The binder covers a patch of neighbouring strands and loops, with one helix at its edge, on a GNAT family N-acetyltransferase from Undibacterium. This surface mixes hydrophobic side chains with exposed backbone groups available for hydrogen bonding. The binder is a 124-residue nanobody that initially meets it mostly through CDR3. All structures and binding effects described here are inferred by computation, and none has been measured.

Target sequence (possibly one domain of the protein): MLPVLIQAESPDHPDARLLLAELSARLVLLTGDSGQSSFCASDVQQDGACFVVARNPQGVPLACAAIRPGGQQVAELKRMYARPGQPGVAAQVLGWLEQQALQWGYRQICLAVRHSNPRAIAFYRKHGYAAIAPFGKYTESNLSLCMGKLLLPDNGVA

Starting nanobody: QVQLQESGGGLVQAGGSLRLSCAASEHTSSINAVGWFRQAPGKEREFVAAINLAGGSTYYADSVKGRFTISRDNAKRTQYLQMSSLKPEDTAVYYCAASRLLIASLEPGFYDYWGQGTQVTVSS

A model of the two together, with the target as the first chain:
């Protein structure tokens, strides 16, 4: 894996806007819906939320994602995207956010992925996410698969 | 240790009703969601219903929605599955399950504790 630097920053930063625009365009092609309406910059202007960008050592943005409160010690993962040709960067961003969520006291991460996006579903399954009951706005539609993962402390504590 | 015990299974005519119960042992501090699964002969164990203990949100498989109701009595550590308008296709061994997940999984592999199962047979 190439080294990356992952830092929390505003979704309004020029690099963040570029990555989010690329994600929206890709999701329109895959599912017919950009997903833009489910996330805004104010979502990460609260305790227990952040948006991150991963960059290579030359400062080139490679990937992004966010977590925000999903209720009752649950964090919701949003806006996961890695540029093509960057193997392992999405996994590093996911791991970083899982650790941050654990440090903030979350016990579970949840997310929603369109059924028509099998690559994303396979990615999350590979990283220990399973189908869960619909949550939040996703209780009103069956277009998305809701997925979740229990967060456990690293250090061998059961 | 959490131990789960199902009861209430049996033989019922199509169109009938049946209520399953599942009681947990007294030590349940790590359980956050509970559910029911079923398995017909030769088939995979499939999700039926779940309830998230925080907030009481429920979720049902499409095949049972509108006919089955899951409920929970937290004081008794007992969950119930009320089954109505039963069909021969509902014939299966029914398992109760409990999970540490806060939002219940639809997948059996993510449940930490299981009952031994109770047979439900729906005759035409």
């Amino acid at each position: 894996m190439l080294p990356v630097l992952i830092q929390a920053e505003s979704p309004d930063h020029p690099d963040a806007r570029l990555l989010l625009a690329e994600l929206s365009a890709r999701l329109v092609l895959l599912t017919g819906d950009s997903g833009q309406s489910s996330f805004c910059a104010s979502d990460v202007q609260q305790d227990g939320a952040c948006f991150v960008v991963a960059r290579n050592p030359q400062g080139v943005p490679l990937a992004c994602a966010a977590i925000r409160p999903g209720g009752q010690q649950v964090a919701e993962l949003k806006r996961m995207y890695a540029r093509p040709g960057q193997p392992g960067v999405a996994a590093q961003v996911l791991g970083w956010l899982e650790q941050q969520a654990l440090q903030w006291g979350y016990r579970q991460i949840c997310l929603a992925v369109r059924h028509s996006n099998p690559r994303a579903i396979a990615f999350y399954r590979k990283h220990g996410y399973a189908a869960i009951a619909p949550f939040g706005k996703y209780t009103e539609s069956n277009l998305s698969l809701c997925m979740g993962k229990l967060l456990l402390p690293d250090n061998g504590v059961a | 240790q959490v131990q789960l015990q199902e009861s209430g299974g049996g033989l019922v005519q199509a169109g009938g009703s049946l209520r399953l119960s599942c009681a947990a042992s007294e030590h349940t501090s790590s359980i956050n969601a509970v559910g029911w699964f079923r398995q017909a002969p030769g088939k995979e164990r499939e999700f039926v219903a779940a309830i998230n203990l925080a907030g009481g949100s429920t979720y049902y498989a499409d095949s049972v929605k509108g006919r089955f109701t899951i409920s929970r009595d937290n004081a008794k550590r007992t969950q119930y599955l009320q089954m109505s308008s039963l069909k021969p296709e509902d014939t299966a061994v029914y398992y109760c399950a409990a999970s540490r997940l806060l939002i219940a999984s639809l997948e059996p592999g993510f449940y930490d504790y299981w009952g031994q199962g109770t047979q439900v047979t729906v005759s035409s």

Numbering is sequential along each chain, with no antibody scheme applied. Every replacement is in the binder, and each variant is compared with the parent sequence, the best design up to that point.

## Leu102 and Glu107

With leucine 102 to tyrosine and glutamate 107 to lysine in place, predicted binding falls sharply. In the parent, Leu102 rests against the target's Gln73, Val74 and Gln108, while Glu107 forms a salt bridge with target Arg125. The variant cannot be placed reliably on the target. Lysine would face a like charge, a plausible penalty, though the tyrosine may also contribute.

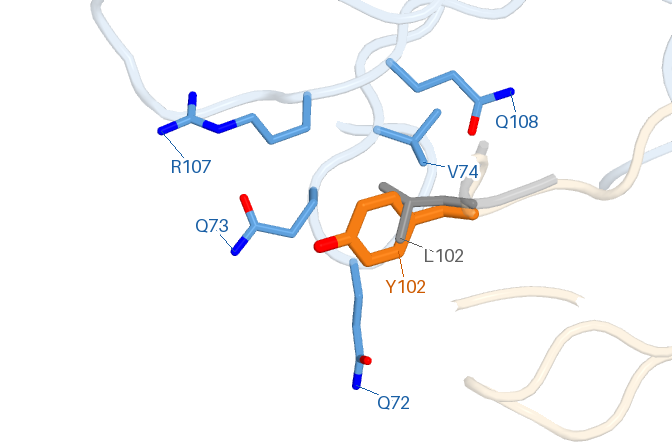
Leucine 102 to tyrosine near target Gln73, Val74 and Gln108, with the old side chain gray, the new one orange and target residues blue. These views use one predicted model apiece and draw its polar contacts as dashes; some don't hold up in repeat predictions, and the text doesn't count them.

## Ser105

Predicted binding after serine 105 to tryptophan is much weaker. The serine hydrogen-bonds to the backbone of target Ala131, and with tryptophan no dependable complex emerges. A position lying this close to the target's main chain probably has no room for an indole ring.

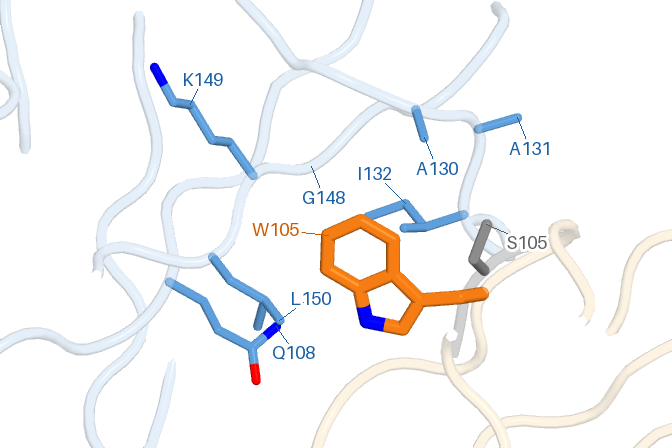
Serine 105 to tryptophan, with target Ala130, Ala131, Ile132 and Leu150.

## Ser105 and Leu106

Serine 105 to tyrosine with leucine 106 to serine is a large predicted loss for binding. The parent's Leu106 pairs its backbone with that of target Ala131 and packs against Ala131 and Ile132. The variant's binding mode is unresolved. Crowding at 105, lost hydrophobic contact at 106, or both could be responsible.

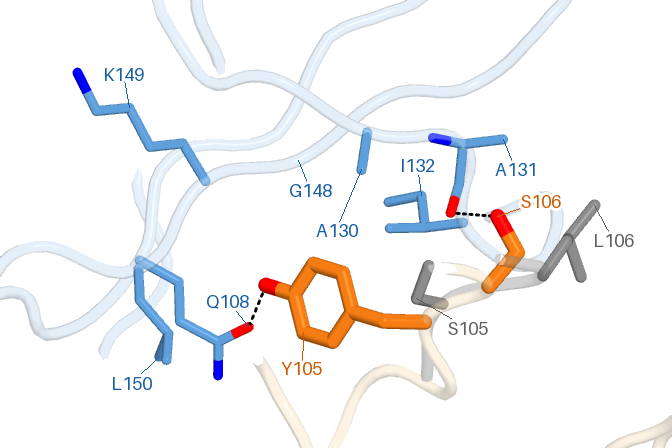
Serine 105 to tyrosine and leucine 106 to serine, beside target Ala130, Ala131 and Ile132.

## Leu101

Consider leucine 101 to serine. It is predicted to help binding to the target. Leucine lies against the target's Gln108 and Leu150, whereas serine only grazes them, so the contacts do not explain the gain. Ser101 is carried into the new parent sequence.

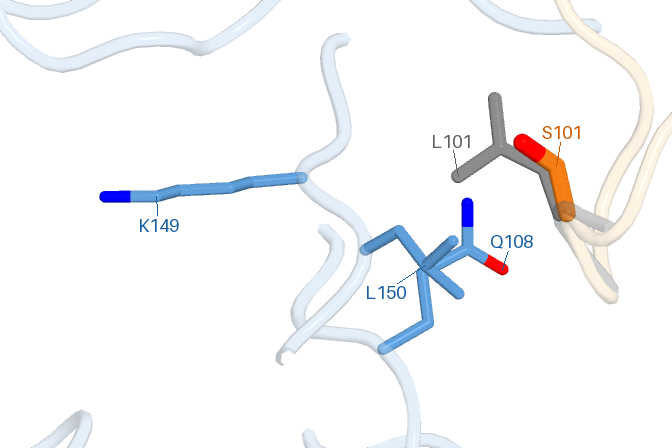
Leucine 101 to serine, with target Gln108, Lys149 and Leu150.

## Ser101 and Leu102

With serine 101 to tryptophan and leucine 102 to isoleucine in place, predicted binding rises markedly. Where serine hardly reached the target, Trp101 spreads across its Gln108, Ile132, Gly148, Lys149 and Leu150. Ile102 keeps the packing on target Gln73 and Val74 and the hydrogen bond from its backbone to Gln108, but now leans on Arg107 instead of Gln108.

A broad, flat ring suits a patch where glycine leaves the surface open between larger side chains. That is a likely source of the gain, although neither replacement is tested alone. Both enter the parent sequence.

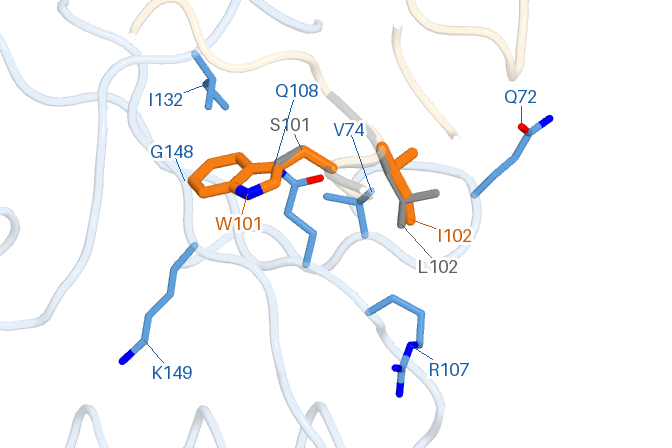
Serine 101 to tryptophan and leucine 102 to isoleucine, among target Val74, Arg107, Gln108, Ile132, Gly148 and Lys149.

## Leu106

Predicted binding after leucine 106 to serine is far weaker. In this parent, the leucine covers target Ala131, Ile132 and Ala133, and the serine variant has no well-defined position on the target. Serine could in principle make the same backbone hydrogen bond, so the loss suggests that the hydrophobic side chain itself matters.

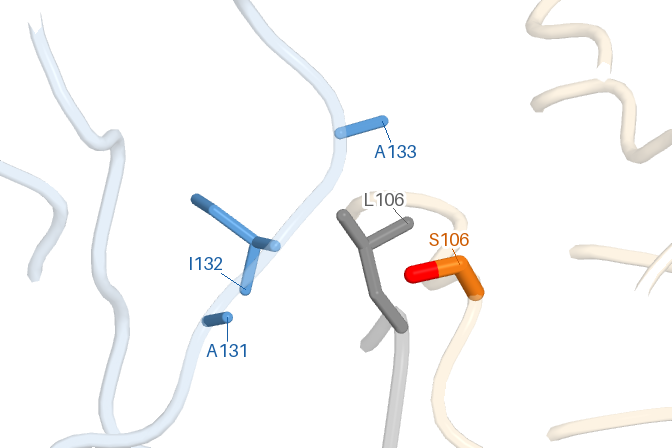
Leucine 106 to serine, against target Ala131, Ile132 and Ala133.

## Gly55 and Tyr111

Glycine 55 to phenylalanine with tyrosine 111 to tryptophan is a predicted gain for binding. Gly55, in CDR2, has no lasting contact with the target. Phe55 reaches the target's Gly71, Gln72 and Val74, and the binder's neighbouring Ala54 comes to rest on Gln72. Neither residue at 111 engages the target consistently.

The ring appears to widen the interface by covering a strand and the adjoining loop, though an indirect effect of Trp111 cannot be excluded. Both replacements are carried forward.

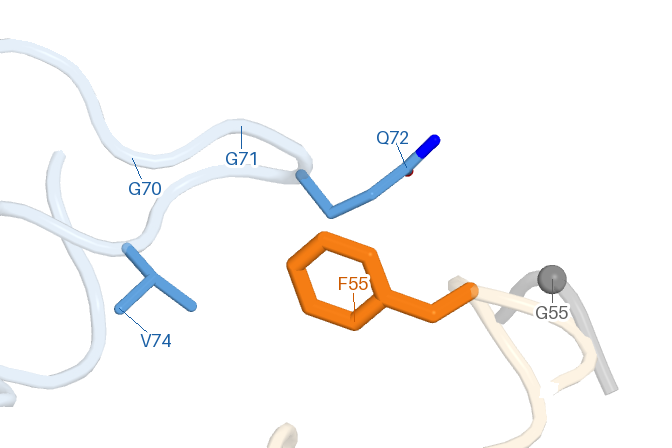
Glycine 55 to phenylalanine, with target Gly70, Gly71, Gln72 and Val74.

## Leu106 and Glu107

Consider leucine 106 to tyrosine with glutamate 107 to proline. The pair is predicted to hurt binding badly. Besides pairing with target Arg125, the parent's Glu107 packs on Ala130 and Ala131 and hydrogen-bonds to the Ala131 backbone. No trustworthy arrangement is found for the variant. Proline removes the charge and constrains the loop, while tyrosine may fit the leucine's site poorly, and their effects cannot be separated.

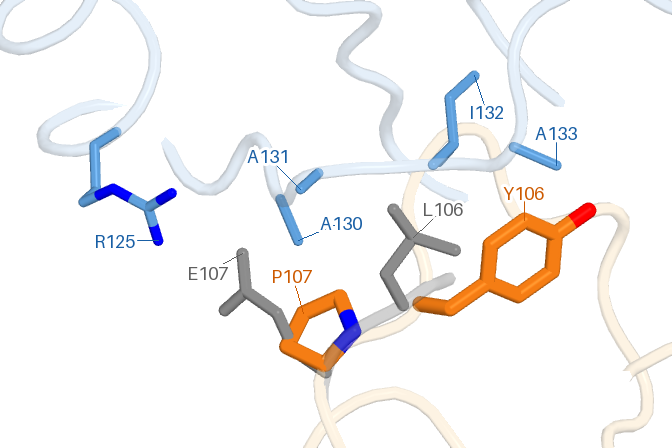
Leucine 106 to tyrosine and glutamate 107 to proline, laid onto the earlier design's pose near target Arg125 and Ala130 to Ala133.

## Glu107

With glutamate 107 to phenylalanine in place, predicted binding falls steeply. How this variant would sit on the target is uncertain, but phenylalanine can supply neither the salt bridge to target Arg125 nor the side-chain hydrogen bond to Ala131. This lone replacement suggests that the site needs the carboxylate, which the lysine and proline variants also lack.

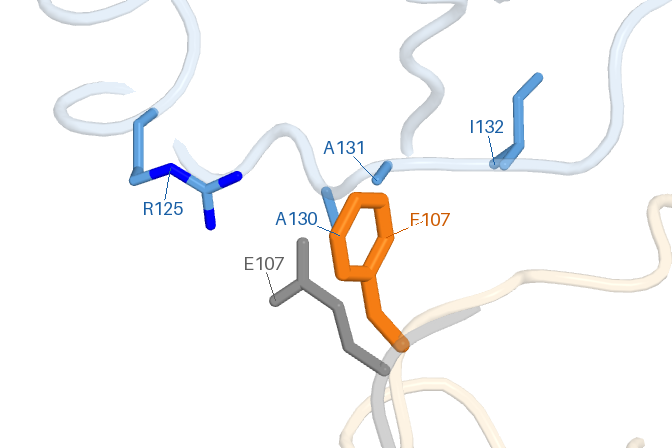
Glutamate 107 to phenylalanine, laid onto the earlier design's pose beside target Arg125, Ala130, Ala131 and Ile132.

## Ala104 and Ser105

Predicted binding after alanine 104 to isoleucine and serine 105 to aspartate is much weaker. The parent's Ala104 makes a backbone-to-backbone hydrogen bond with target Ala133, next to the bond from Ser105 to Ala131. The variant does not settle into a convincing complex. Either a branched side chain or a negative charge might disturb this close approach of the two chains.

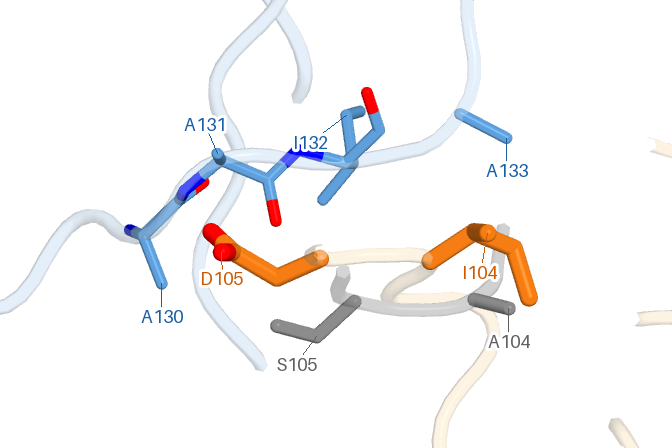
Alanine 104 to isoleucine and serine 105 to aspartate, laid onto the earlier design's pose along target Ala130 to Ala133.

## Ser105 to alanine

Serine 105 to alanine is roughly binding-neutral in the prediction. Alanine gives up the hydrogen bond to target Ala131 and only brushes Ala131 and Ile132. The binder's Glu107 also stops packing on Ala130 and Ala131. The serine hydroxyl therefore seems dispensable, with small size mattering more. The parent sequence keeps serine.

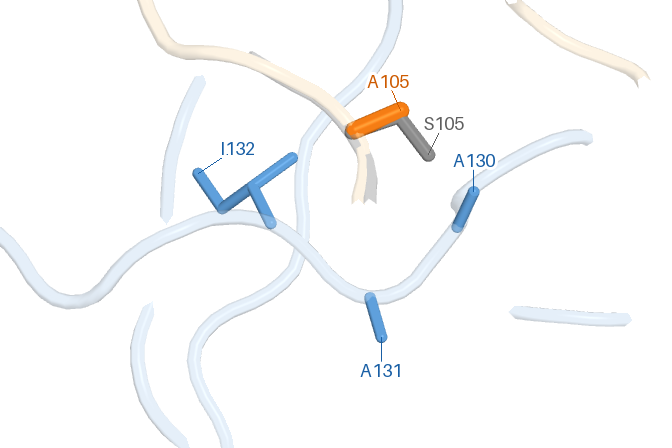
Serine 105 to alanine, with target Ala130, Ala131 and Ile132.

## Ser105 to glycine

Consider serine 105 to glycine. It is predicted to hurt binding severely. Like alanine, glycine makes only faint contact with target Ala131 and Ile132, and the binder's Glu107 loses its packing. Here, however, Glu107 also loses its hydrogen bond to the Ala131 backbone. Glycine's flexibility may loosen the loop, so that even a methyl group at 105 helps hold the glutamate in position.

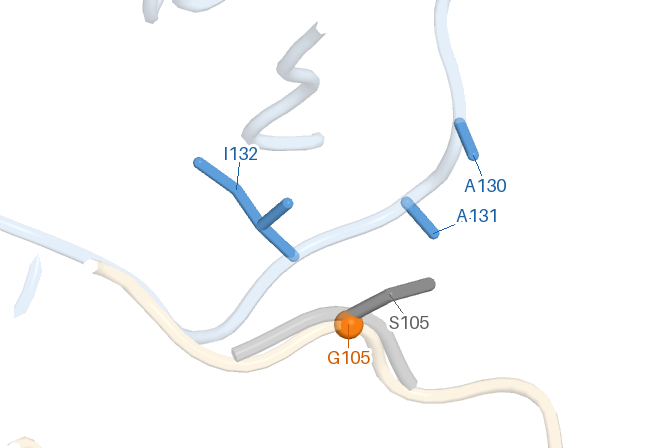
Serine 105 to glycine, with target Ala130, Ala131 and Ile132.

## Ile103

With isoleucine 103 to glutamine in place, predicted binding falls a long way. Isoleucine fills a hydrophobic site formed by target Val74, Cys110, Ile132, Ala133 and Phe135. Glutamine retains the packing on Cys110 and Ile132 and the backbone bond to Gln108, and adds hydrogen bonds to the main chain of Ala133 and Pro134.

Elsewhere, the binder's Ile102 picks up target Gln72, but Ala54 leaves it and Phe55 comes away from Gly71 and Val74. The new polar bonds apparently cannot repay the lost packing.

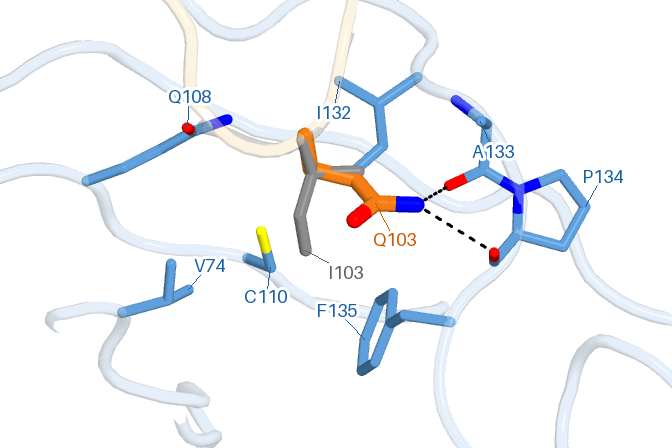
Isoleucine 103 to glutamine, surrounded by target Val74, Gln108, Cys110 and Ile132 to Phe135.

## Ile102 and Ile103

Predicted binding after isoleucine 102 to tyrosine and isoleucine 103 to leucine is far weaker. Tyr102 keeps the isoleucine's contacts and adds a hydrogen bond to target Gln73. Leu103 occupies the same hydrophobic site but no longer touches Ala133, and the binder's Trp101 picks up packing on target Gln108. Such modest shifts do not account for so large a loss, and neither replacement can be singled out.

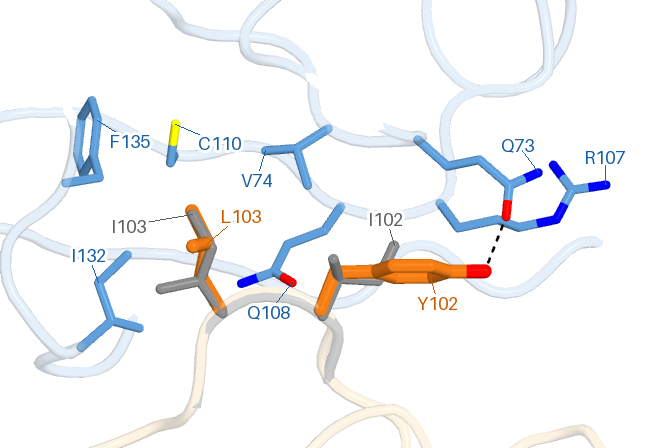
Isoleucine 102 to tyrosine and isoleucine 103 to leucine, with target Gln73, Val74, Arg107, Cys110, Ile132 and Phe135.

## Ser105 to leucine

Serine 105 to leucine is a large predicted loss for binding. The hydroxyl that bonds to target Ala131 is gone, and the variant's placement becomes unreliable. Since alanine does without that hydroxyl, bulk is the likelier cause, as with tryptophan.

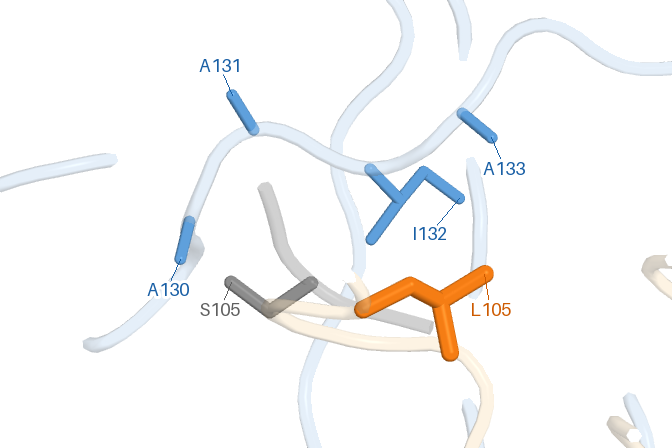
Serine 105 to leucine, beside target Ala130 to Ala133.

## Ala54 and Phe55

Consider alanine 54 to serine with phenylalanine 55 to tyrosine. The pair is predicted to hurt binding to the target. Ser54 loses the alanine's contact with target Gln72, and Tyr55 touches Gln72 but no longer Gly71 or Val74. Each replacement adds a hydroxyl without gaining a hydrogen bond to the target, which suggests that this edge favors nonpolar packing.

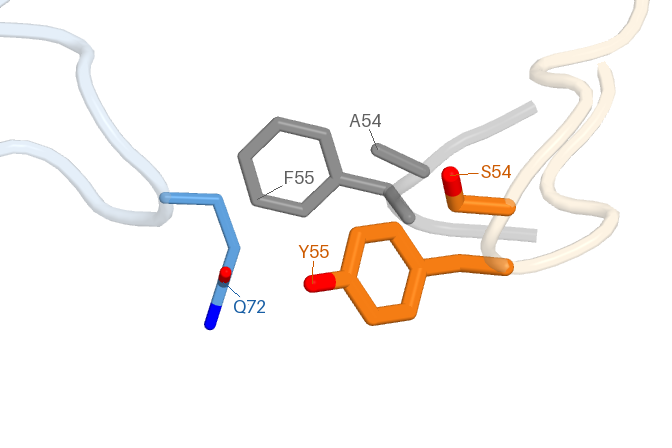
Alanine 54 to serine and phenylalanine 55 to tyrosine near target Gln72, with the old binder laid onto the new pose.

## What the target favors

The best design carries Phe55, Trp101, Ile102 and Trp111. It is predicted to bind far better than the starting nanobody, with a confidently modelled interface.

Final nanobody: QVQLQESGGGLVQAGGSLRLSCAASEHTSSINAVGWFRQAPGKEREFVAAINLAFGSTYYADSVKGRFTISRDNAKRTQYLQMSSLKPEDTAVYYCAASRWIIASLEPGFWDYWGQGTQVTVSS

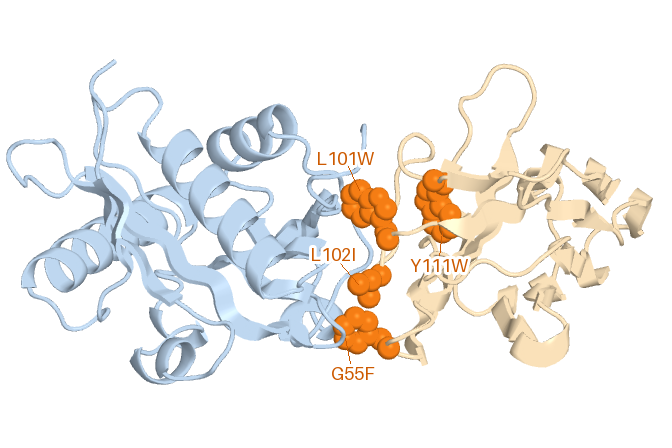
The whole final complex, with the target pale blue, the binder pale orange and side chains that differ from the start as orange spheres.

The predictions favor a CDR3 that runs closely along the target's Ala131 to Ala133, with backbone hydrogen bonds from Ala104 and Leu106. In the binder, they favor isoleucine at 103 for the hydrophobic site, serine or alanine at 105, leucine at 106, and glutamate at 107 facing target Arg125.

Around this core, the favored design sets tryptophan at 101 over target Gly148 to Leu150, isoleucine at 102 against Val74, and Ala54 and Phe55 against the Gln72 region. These assignments are less certain because they rest on paired replacements. The binder's Tyr59, Arg100 and Phe110 add packing but are untested, and Trp111 has no established role.

The predictions argue against bulk or glycine at 105, a small polar residue at 106, loss of the carboxylate at 107 and a polar side chain at 103. Added hydroxyls at 54 and 55 also fare poorly together, and both variants containing Tyr102 are disfavored, though each carries another change.